# Reading a Phosphatase Interface, One Change at a Time

The target is Etp, a low molecular weight protein-tyrosine-phosphatase from Corynebacterium; enzymes of this family remove phosphate from tyrosine residues in proteins. The binder is a minibinder of 66 residues.

Target sequence: MTSVLFVCTANICRSPLAEALWRHRGFQASSAGVAARNGLPMHELSLAELRRRGVPAAPQSGDSSGSQPGTSRLATAREIREADVVLCMEAEHRAALTRIAPAAIAKTFTLPEYAAILRDHPGSTPREAHRKRRGYQESDIADPIGGTAEDFKECADRIDALLDVIGQHMA

Starting binder sequence: MSLVEAFRYEPSERALFILGRRVIMNASDEQVEKFRKLKFKYRKSSGKEKEKIAEELFDLFQKALN

In silico complex, binder last:
Amino acid sequence: MTSVLFVCTANICRSPLAEALWRHRGFQASSAGVAARNGLPMHELSLAELRRRGVPAAPQSGDSSGSQPGTSRLATAREIREADVVLCMEAEHRAALTRIAPAAIAKTFTLPEYAAILRDHPGSTPREAHRKRRGYQESDIADPIGGTAEDFKECADRIDALLDVIGQHMA
Amino acid sequence: MSLVEAFRYEPSERALFILGRRVIMNASDEQVEKFRKLKFKYRKSSGKEKEKIAEELFDLFQKALN
Repeated sequence: MTSVLFVCTANICRSPLAEALWRHRGFQASSAGVAARNGLPMHELSLAELRRRGVPAAPQSGDSSGSQPGTSRLATAREIREADVVLCMEAEHRAALTRIAPAAIAKTFTLPEYAAILRDHPGSTPREAHRKRRGYQESDIADPIGGTAEDFKECADRIDALLDVIGQHMA
Repeated sequence: MSLVEAFRYEPSERALFILGRRVIMNASDEQVEKFRKLKFKYRKSSGKEKEKIAEELFDLFQKALN
């Protein structure tokens, strides 16, 4: 089963939302941040968007690993290397991830970029998508923090739609 | 020149991202909250409004990171 690591800046708004939405589709996912303080809860407006969609945030069972599930954490080079694909929200996230784990460049994409490639080239592996990435200049998924509930909804809607594309067209 | 000084001279998305990460990781909760509100407004603004917010971001970076 393909594992996805979702990454944003603080791992409280976008990446844990994406993780929950992807897991809800039956796929394997985790999330982290490039500037996360460990142990922070998901932002309540992002949780509200999951509730609106009937999607649980993160496993809360007693058989979760010893780490606190559903809380923020800093991305490590090991996690980046071990994921089958790394999907982030902004071009600056992609650049930061590549500096942390340079060998992972061929499997590290922004979410909009990866969706666009898979839409045009269904069934592509991450390495094949990497070879095709030239010519794809997709807008970043902007951080909704500091905005209104409508900004969080727009962000969640966009992530949800992009995950539909990826799920429909992945190998 | 320092990255904070470079941001004042010519605000760039890369400098904003790097300095923003430093604020999020190292500054007080109050300064982080102020940064997030200013960054959100900055990204939605243009022209003179954007320049004004860039100066507020520069001031925040100086206080939080120096």

The site combines target helix residues, among them Glu92, His93, Arg99 and Asp151, with two loop stretches, Val34 to Arg37 and Pro144 to Gly147. The binder meets it with its second and third helices and the loop between them.

On the binder's helix 2, Arg14 pairs with target Glu92, Phe17 lies against Glu92 and His93, and Arg21 hydrogen-bonds to the backbone of Val34. Ile24 and Met25 cover Ala35. In the loop, Ala27 uses its own backbone to hydrogen-bond with target Arg37. On helix 3, Asp29 pairs with Arg37, Arg36 rests on Ile145, Phe40 fills the area around Pro144, Gly146, Gly147 and Asp151, and Lys44 pairs with Asp151.

Structures and effects on binding alike are computed by a prediction model, not measured. Each round alters the reference, meaning the best design so far, and a change is kept only if the prediction improves.

## Round 1: Phe40Ile

What happens when Phe40, on the binder's helix 3, becomes isoleucine?

Result: The change is predicted to destabilize the complex strongly, and the reference stays. Phe40 covers target Pro144, Gly146, Gly147 and Asp151. With Ile40 the model finds no placement it trusts, so no new contacts can be read. Isoleucine is greasy but lacks a flat aromatic ring, which may be what this patch needs.

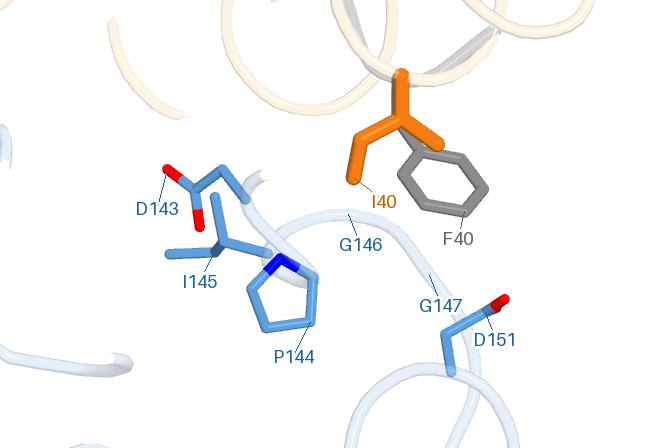
Close-up of Phe40Ile, laid onto the earlier design's pose, with the old side chain gray, the new one orange and target residues including Pro144, Gly146, Gly147 and Asp151 blue. Each close-up shows one of several predicted models, with close polar atoms joined by dashes; some don't hold up in repeat predictions, and the text doesn't count them.

## Round 2: Phe17Leu, Ile24Thr, Phe40Tyr

Can the binder take leucine at 17 and threonine at 24, both on helix 2, together with tyrosine at 40?

Result: This trio underperforms in silico by a wide margin and is dropped. Phe17 had covered target Glu92 and His93, while Ile24 had covered Ala35; the variant has no reliable pose to compare. Lost greasy surface at 17 and 24 is a plausible cause, but the three changes cannot be separated.

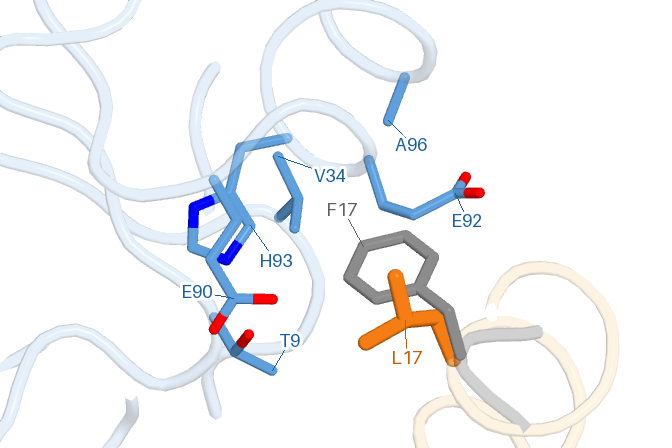
Close-up of Phe17Leu, laid onto the earlier design's pose, with target residues including Glu92 and His93.

## Round 3: Arg14Trp, Ala27Val, Arg36His

How does the complex respond to tryptophan at 14, valine at loop position 27 and histidine at 36?

Result: It is predicted to be heavily destabilized, so the reference is unchanged. Arg14 had a salt bridge with target Glu92, and Arg36 lay on Ile145. The replacements give no dependable picture of the interface. Tryptophan cannot keep the charge pairing with Glu92, which may contribute, though the blame stays shared.

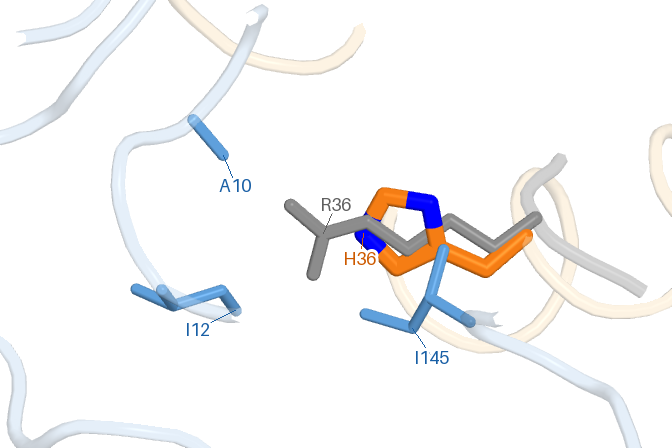
Close-up of Arg36His, with target Ala10, Ile12 and Ile145.

## Round 4: Ala27Leu

Does a larger greasy side chain suit the loop at Ala27?

Result: Leu27 underperforms in silico, and by a lot; the reference stands. Ala27 touches target Arg37 through a backbone hydrogen bond, which any residue but proline could in principle make. No confident arrangement emerges for Leu27. The added bulk probably does not fit where the backbone has to come close.

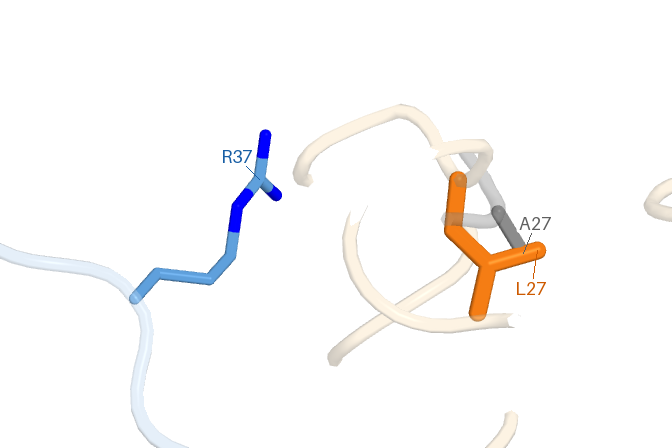
Close-up of Ala27Leu, with target Arg37.

## Round 5: Val23Pro

Val23 sits on helix 2 and only grazes target Arg37. What does proline do there?

Result: A large predicted destabilization follows, and the change is not kept. So little contact is at stake that the interface itself hardly explains it. Proline lacks the backbone hydrogen that helices use for their internal bonding, so the likelier damage is to the helix carrying the neighboring contact residues.

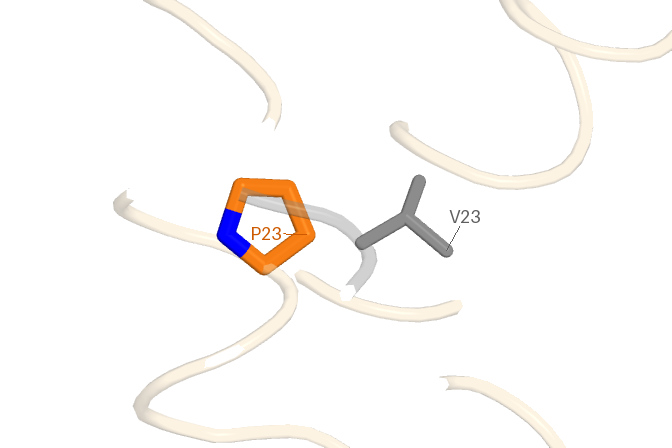
Close-up of Val23Pro, where no target residue is close enough to be drawn.

## Round 6: Arg21Gln, Asn26Glu, Phe40Tyr

What if helix 2 takes glutamine at 21 and glutamate at 26, while 40 becomes tyrosine?

Result: The set underperforms in silico, clearly but not drastically, and the reference remains. This time the contacts are readable. Gln21 keeps the hydrogen bond to the target's Val34 backbone and still covers Ala35. Glu26, like Asn26, only skims Arg37. Tyr40 gains a hydrogen bond to Asp151 but no longer rests on Pro144. That lost coverage may matter, yet the contacts do not settle which change costs most.

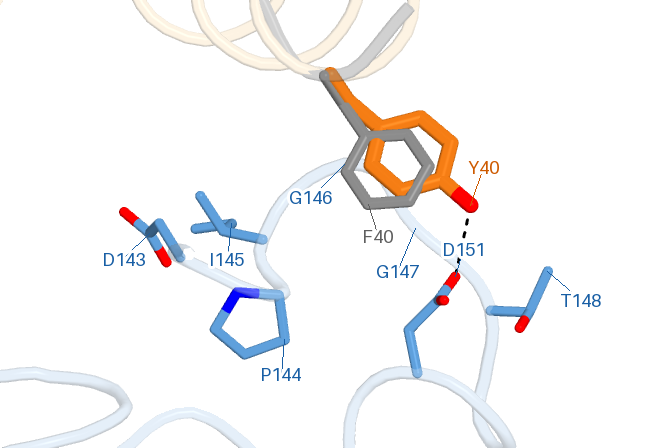
Close-up of Phe40Tyr, with target residues including Pro144, Gly146, Gly147 and Asp151.

## Round 7: Phe17Ala, Asp29Met, Lys44Arg

Which way does the prediction move with alanine at 17, and methionine at 29 and arginine at 44 on helix 3?

Result: It moves sharply toward destabilization, and the reference is retained. Phe17 had its contacts with target Glu92 and His93, Asp29 a salt bridge with Arg37, and Lys44 one with Asp151. None can be traced in the variant. Arginine preserves the charge at 44, so the lost ring at 17 and lost charge at 29 are likelier culprits, though unproven.

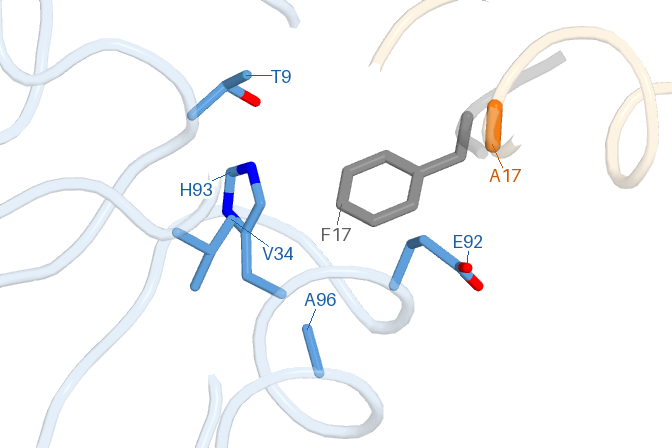
Close-up of Phe17Ala, with target residues including Glu92 and His93.

## Round 8: Glu13Ile, Phe17Leu, Phe40Lys

Can isoleucine at 13, leucine at 17 and lysine at 40 work together?

Result: In silico, this combination falls far behind the reference, which carries on. Glu13 only brushed target Glu92, whereas Phe17 and Phe40 made broad contacts with the helix and loop surfaces. The model offers no firm pose. Replacing both aromatic residues probably removes too much greasy contact, but no single change can be charged with the loss.

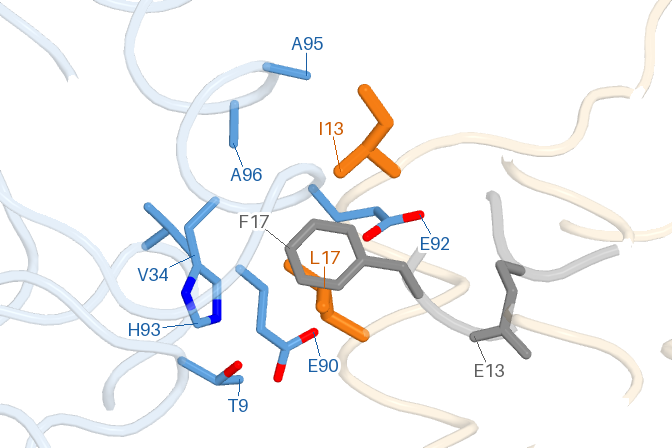
Close-up of Phe17Leu and Glu13Ile, with target residues including Glu92 and His93.

## Round 9: Phe17Lys, Arg21Glu, Phe40Tyr

What do lysine at 17, glutamate at 21 and tyrosine at 40 do as a group?

Result: They are predicted to destabilize the complex severely, so nothing is carried forward. Lys17 could in principle attract target Glu92, and Glu21 could attract Arg99, yet no trustworthy interface forms. Charge attraction apparently does not make up for what is lost, perhaps chiefly the greasy contact of Phe17.

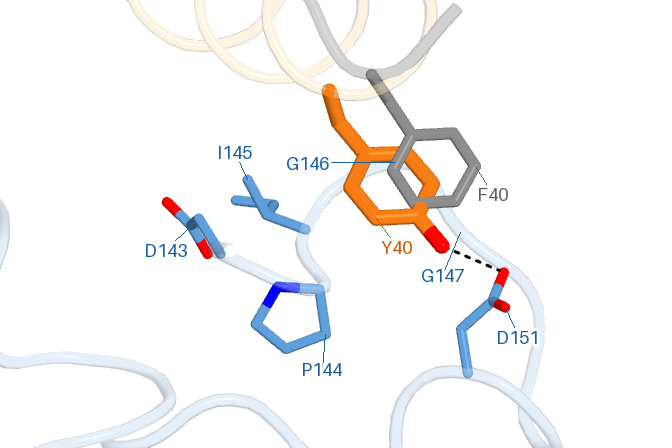
Close-up of Phe40Tyr, with target residues including Pro144, Gly146, Gly147 and Asp151.

## Round 10: Phe40Leu

Is leucine, changed on its own, an adequate stand-in for Phe40?

Result: Leu40 underperforms the reference greatly in silico and is set aside. The original ring covers target Pro144, Gly146, Gly147 and Asp151; for leucine, no contacts can be assigned with confidence. Like isoleucine, leucine is greasy without being aromatic, which again suggests that the ring matters.

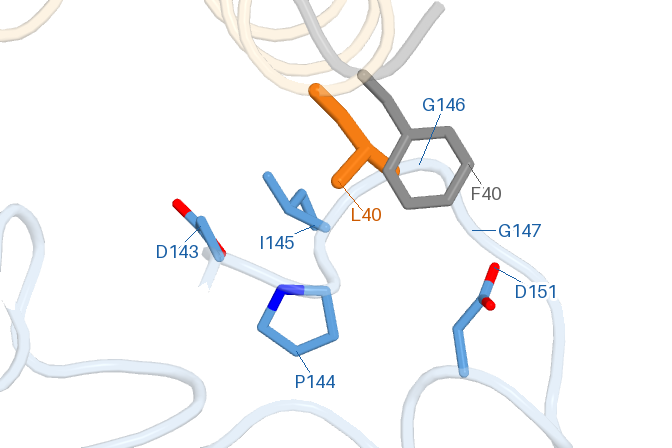
Close-up of Phe40Leu, with target residues including Pro144, Gly146, Gly147 and Asp151.

## Round 11: Arg14Ser, Ser28Thr, Arg36Tyr

What follows from serine at 14, threonine at loop position 28 and tyrosine at 36?

Result: The trio outperforms the reference by a large margin in silico and becomes the new reference. Ser14 swaps the salt bridge with target Glu92 for a hydrogen bond, and also removes a positive charge near Arg99. Thr28 just reaches Arg37, where Ser28 had no steady contact. Tyr36 still rests on Ile145. Elsewhere, Arg21 now covers Val34 and Lys39 pairs with Asp143. Easing the repulsion near Arg99 may help, but the gain belongs to the group.

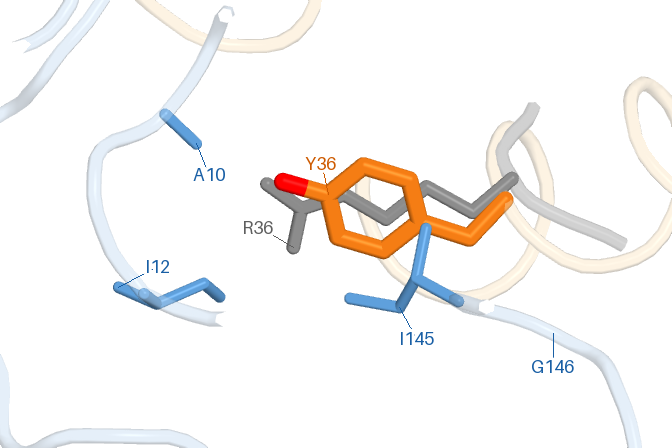
Close-up of Arg36Tyr, with target Ala10, Ile12, Ile145 and Gly146.

## Round 12: Glu13Arg

With that trio in place, what does reversing the charge at 13 do?

Result: Arg13 is predicted to stabilize the complex further, a plain gain, and it joins the reference. Glu13 barely met target Glu92; Arg13 lightly touches Glu92 and Asp140. Arg43, on helix 3, now also covers Ala142 and hydrogen-bonds to the backbone of Asp143. Removing a negative charge beside Glu92 is a likely factor, since the direct contacts at 13 remain slight.

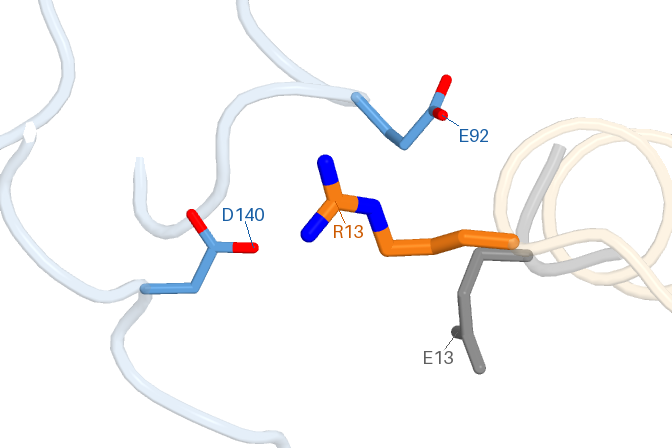
Close-up of Glu13Arg, with target Glu92 and Asp140.

## Round 13: Met25Ile, Asn26Thr, Arg43Val

Do isoleucine at 25, threonine at 26 and valine at 43 suit the updated binder?

Result: They underperform in silico by a wide margin, and the reference holds. Met25 covers target Ala35, Ala36 and Leu74, Asn26 skims Arg37, and Arg43 has the contacts just described. The variant's pose is too uncertain to read. Valine's side chain cannot hydrogen-bond to the Asp143 backbone, a possible part of the loss.

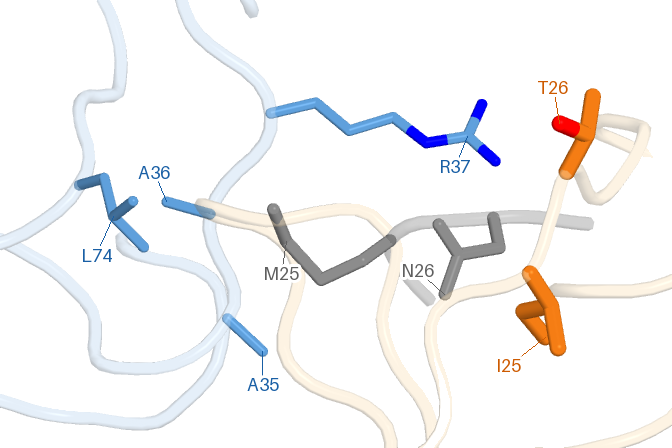
Close-up of Met25Ile and Asn26Thr, laid onto the earlier design's pose, with target Ala35, Ala36, Arg37 and Leu74.

## Round 14: Arg13Ser

Does position 13 need its new positive charge?

Result: Serine leaves the predicted stability about the same, so the reference keeps Arg13. Ser13 still brushes target Glu92 but gives up the light touch on Asp140. Both residues avoid a negative charge near Glu92, which may be why they perform alike.

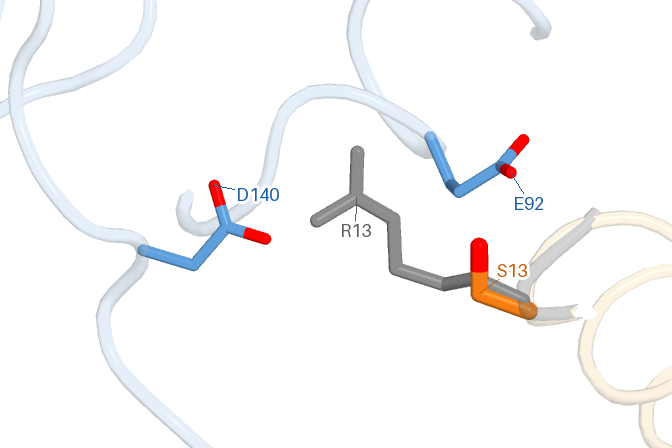
Close-up of Arg13Ser, with target Glu92 and Asp140.

## Round 15: Arg13Asn, Phe17Asn, Val32Phe

What becomes of the interface with asparagine at both 13 and 17 and phenylalanine at 32?

Result: A strong destabilization is predicted, and the changes are rejected. Arg13 and Val32 make only marginal contacts, the latter with target Arg37, while Phe17 lies firmly on Glu92 and His93. No reliable new contacts appear. Small, polar asparagine is a poor substitute for a greasy ring, so position 17 is the leading suspect, not a proven one.

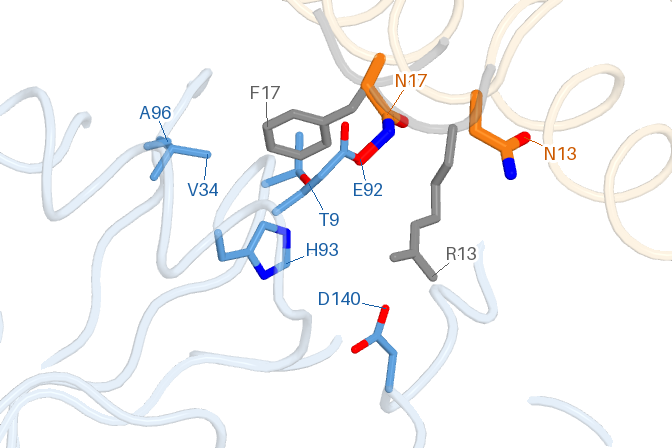
Close-up of Phe17Asn and Arg13Asn, with target residues including Glu92, His93 and Asp140.

## Round 16: Phe17Tyr, Met25Asn, Tyr36Phe

Can tyrosine at 17, asparagine at 25 and phenylalanine at 36 replace their predecessors?

Result: Together they do far worse than the reference in silico, and it is kept. Two changes preserve an aromatic ring; Met25Asn instead puts a polar group where methionine covers target Ala35, Ala36 and Leu74. That mismatch may weigh most, but with no confident pose the contacts cannot confirm it.

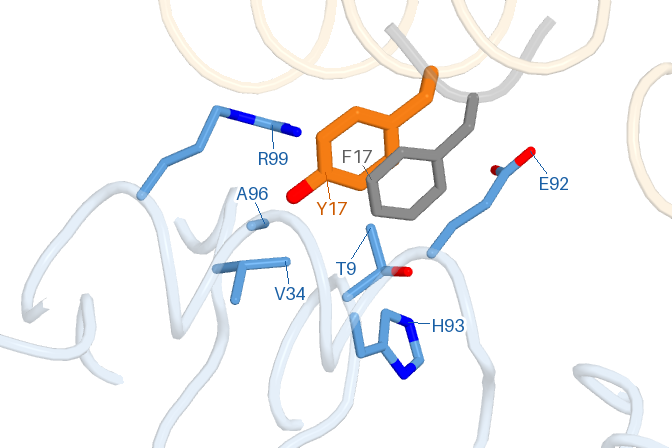
Close-up of Phe17Tyr, with target residues including Glu92, His93 and Arg99.

## Round 17: Phe17Glu, Ile24Gln, Lys39Arg

How does the binder fare with glutamate at 17, glutamine at 24 and arginine at 39?

Result: Badly: the set is predicted to destabilize the complex by a large amount, and the reference survives. Phe17 sits against target Glu92 and His93, Ile24 covers Ala35, and Lys39 now only grazes Asp143. The variant's interface is unresolved. Glu17 would bring a negative charge close to Glu92, a probable but unisolated penalty.

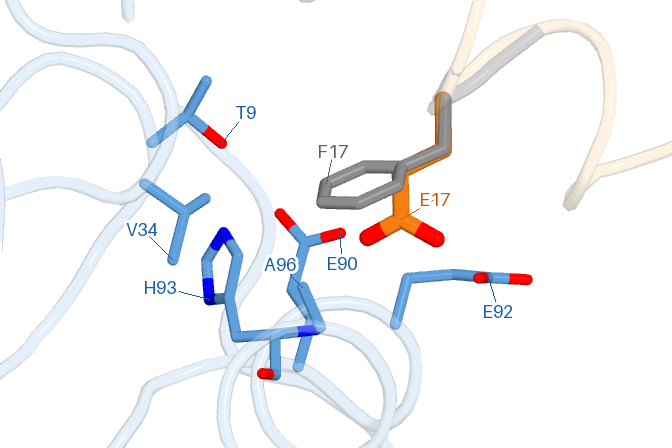
Close-up of Phe17Glu, laid onto the earlier design's pose, with target residues including Glu92 and His93.

## Round 18: Arg21His

What if Arg21 alone becomes histidine?

Result: His21 underperforms in silico, a plain loss rather than a collapse, and the reference stays. It still covers target Val34 and Ala35 and adds Thr9, but the hydrogen bond to the Val34 backbone disappears, as does Ile24's contact with Ala35. Histidine's shorter reach may explain the missing bond.

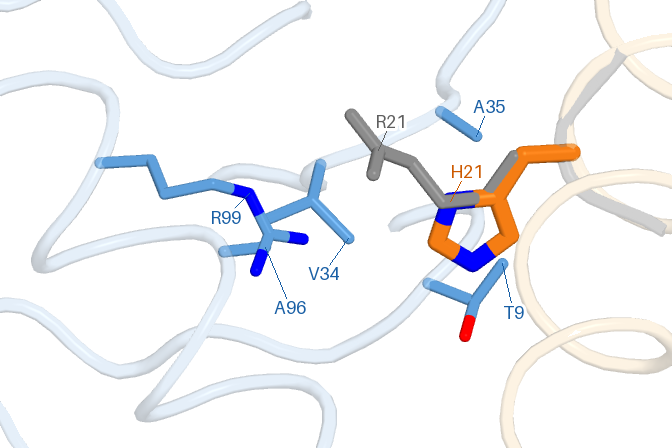
Close-up of Arg21His, with target residues including Thr9, Val34, Ala35 and Arg99.

## Round 19: Ala27Phe

Would an aromatic ring at loop position 27 find a place on the target?

Result: Phe27 is predicted to destabilize the complex greatly and is not adopted. Ala27's backbone hydrogen bond to target Arg37 can no longer be seen with confidence. As with leucine, bulk at this close approach is the likely problem.

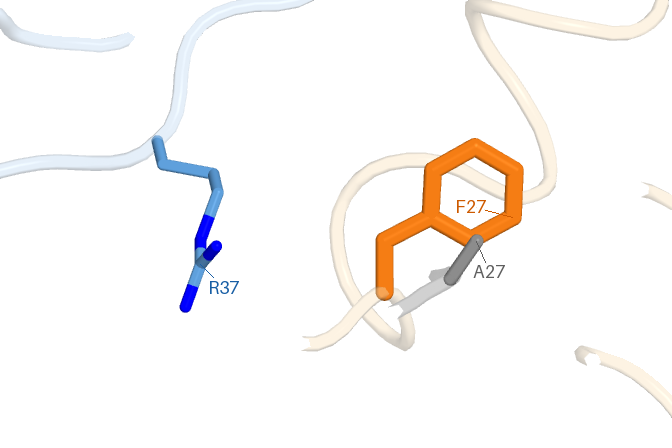
Close-up of Ala27Phe, with target Arg37.

## The design that stands

The best design carries Glu13Arg, Arg14Ser, Ser28Thr and Arg36Tyr, and far outperforms the starting binder in silico.

Final binder sequence: MSLVEAFRYEPSRSALFILGRRVIMNATDEQVEKFYKLKFKYRKSSGKEKEKIAEELFDLFQKALN

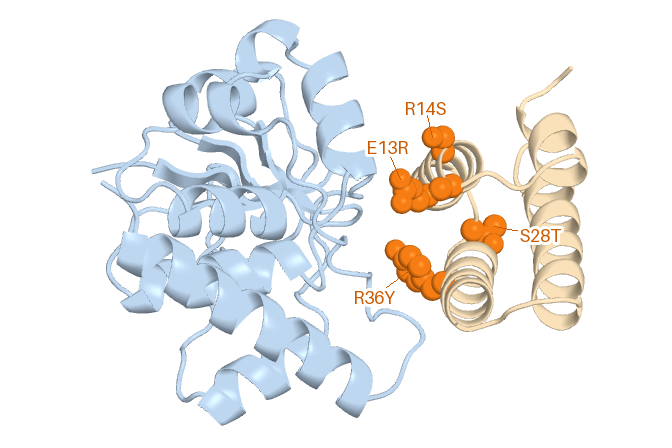
The whole final complex, with the target pale blue, the binder pale orange and the side chains that differ from the start shown as orange spheres.

## What this target wants from a binder

The predictions favor an aromatic residue at binder position 40, against target Gly146, Gly147 and Asp151. Isoleucine and leucine each fail there alone; tyrosine appears only in groups that lose, so its own effect is open. Phenylalanine is also the safest choice at 17, beside Glu92 and His93, although every replacement there came with other changes.

Greasy side chains at 24 and 25 suit the Ala35 region, again without a test in isolation. At 21, the predictions favor a side chain that hydrogen-bonds to the Val34 backbone, as arginine does; histidine loses that bond and ranks lower. Position 27 wants to stay small, since leucine and phenylalanine each fail alone, and proline at 23 is best avoided.

Charge calls for local judgment. Glutamate at 13 is less favored than arginine, and serine matches arginine. Asp29 facing Arg37, Lys44 facing Asp151 and Arg43 at the Asp143 backbone look worth keeping, though none was tested singly. Serine at 14, threonine at 28 and tyrosine at 36 are favored as a set, with their separate shares unknown.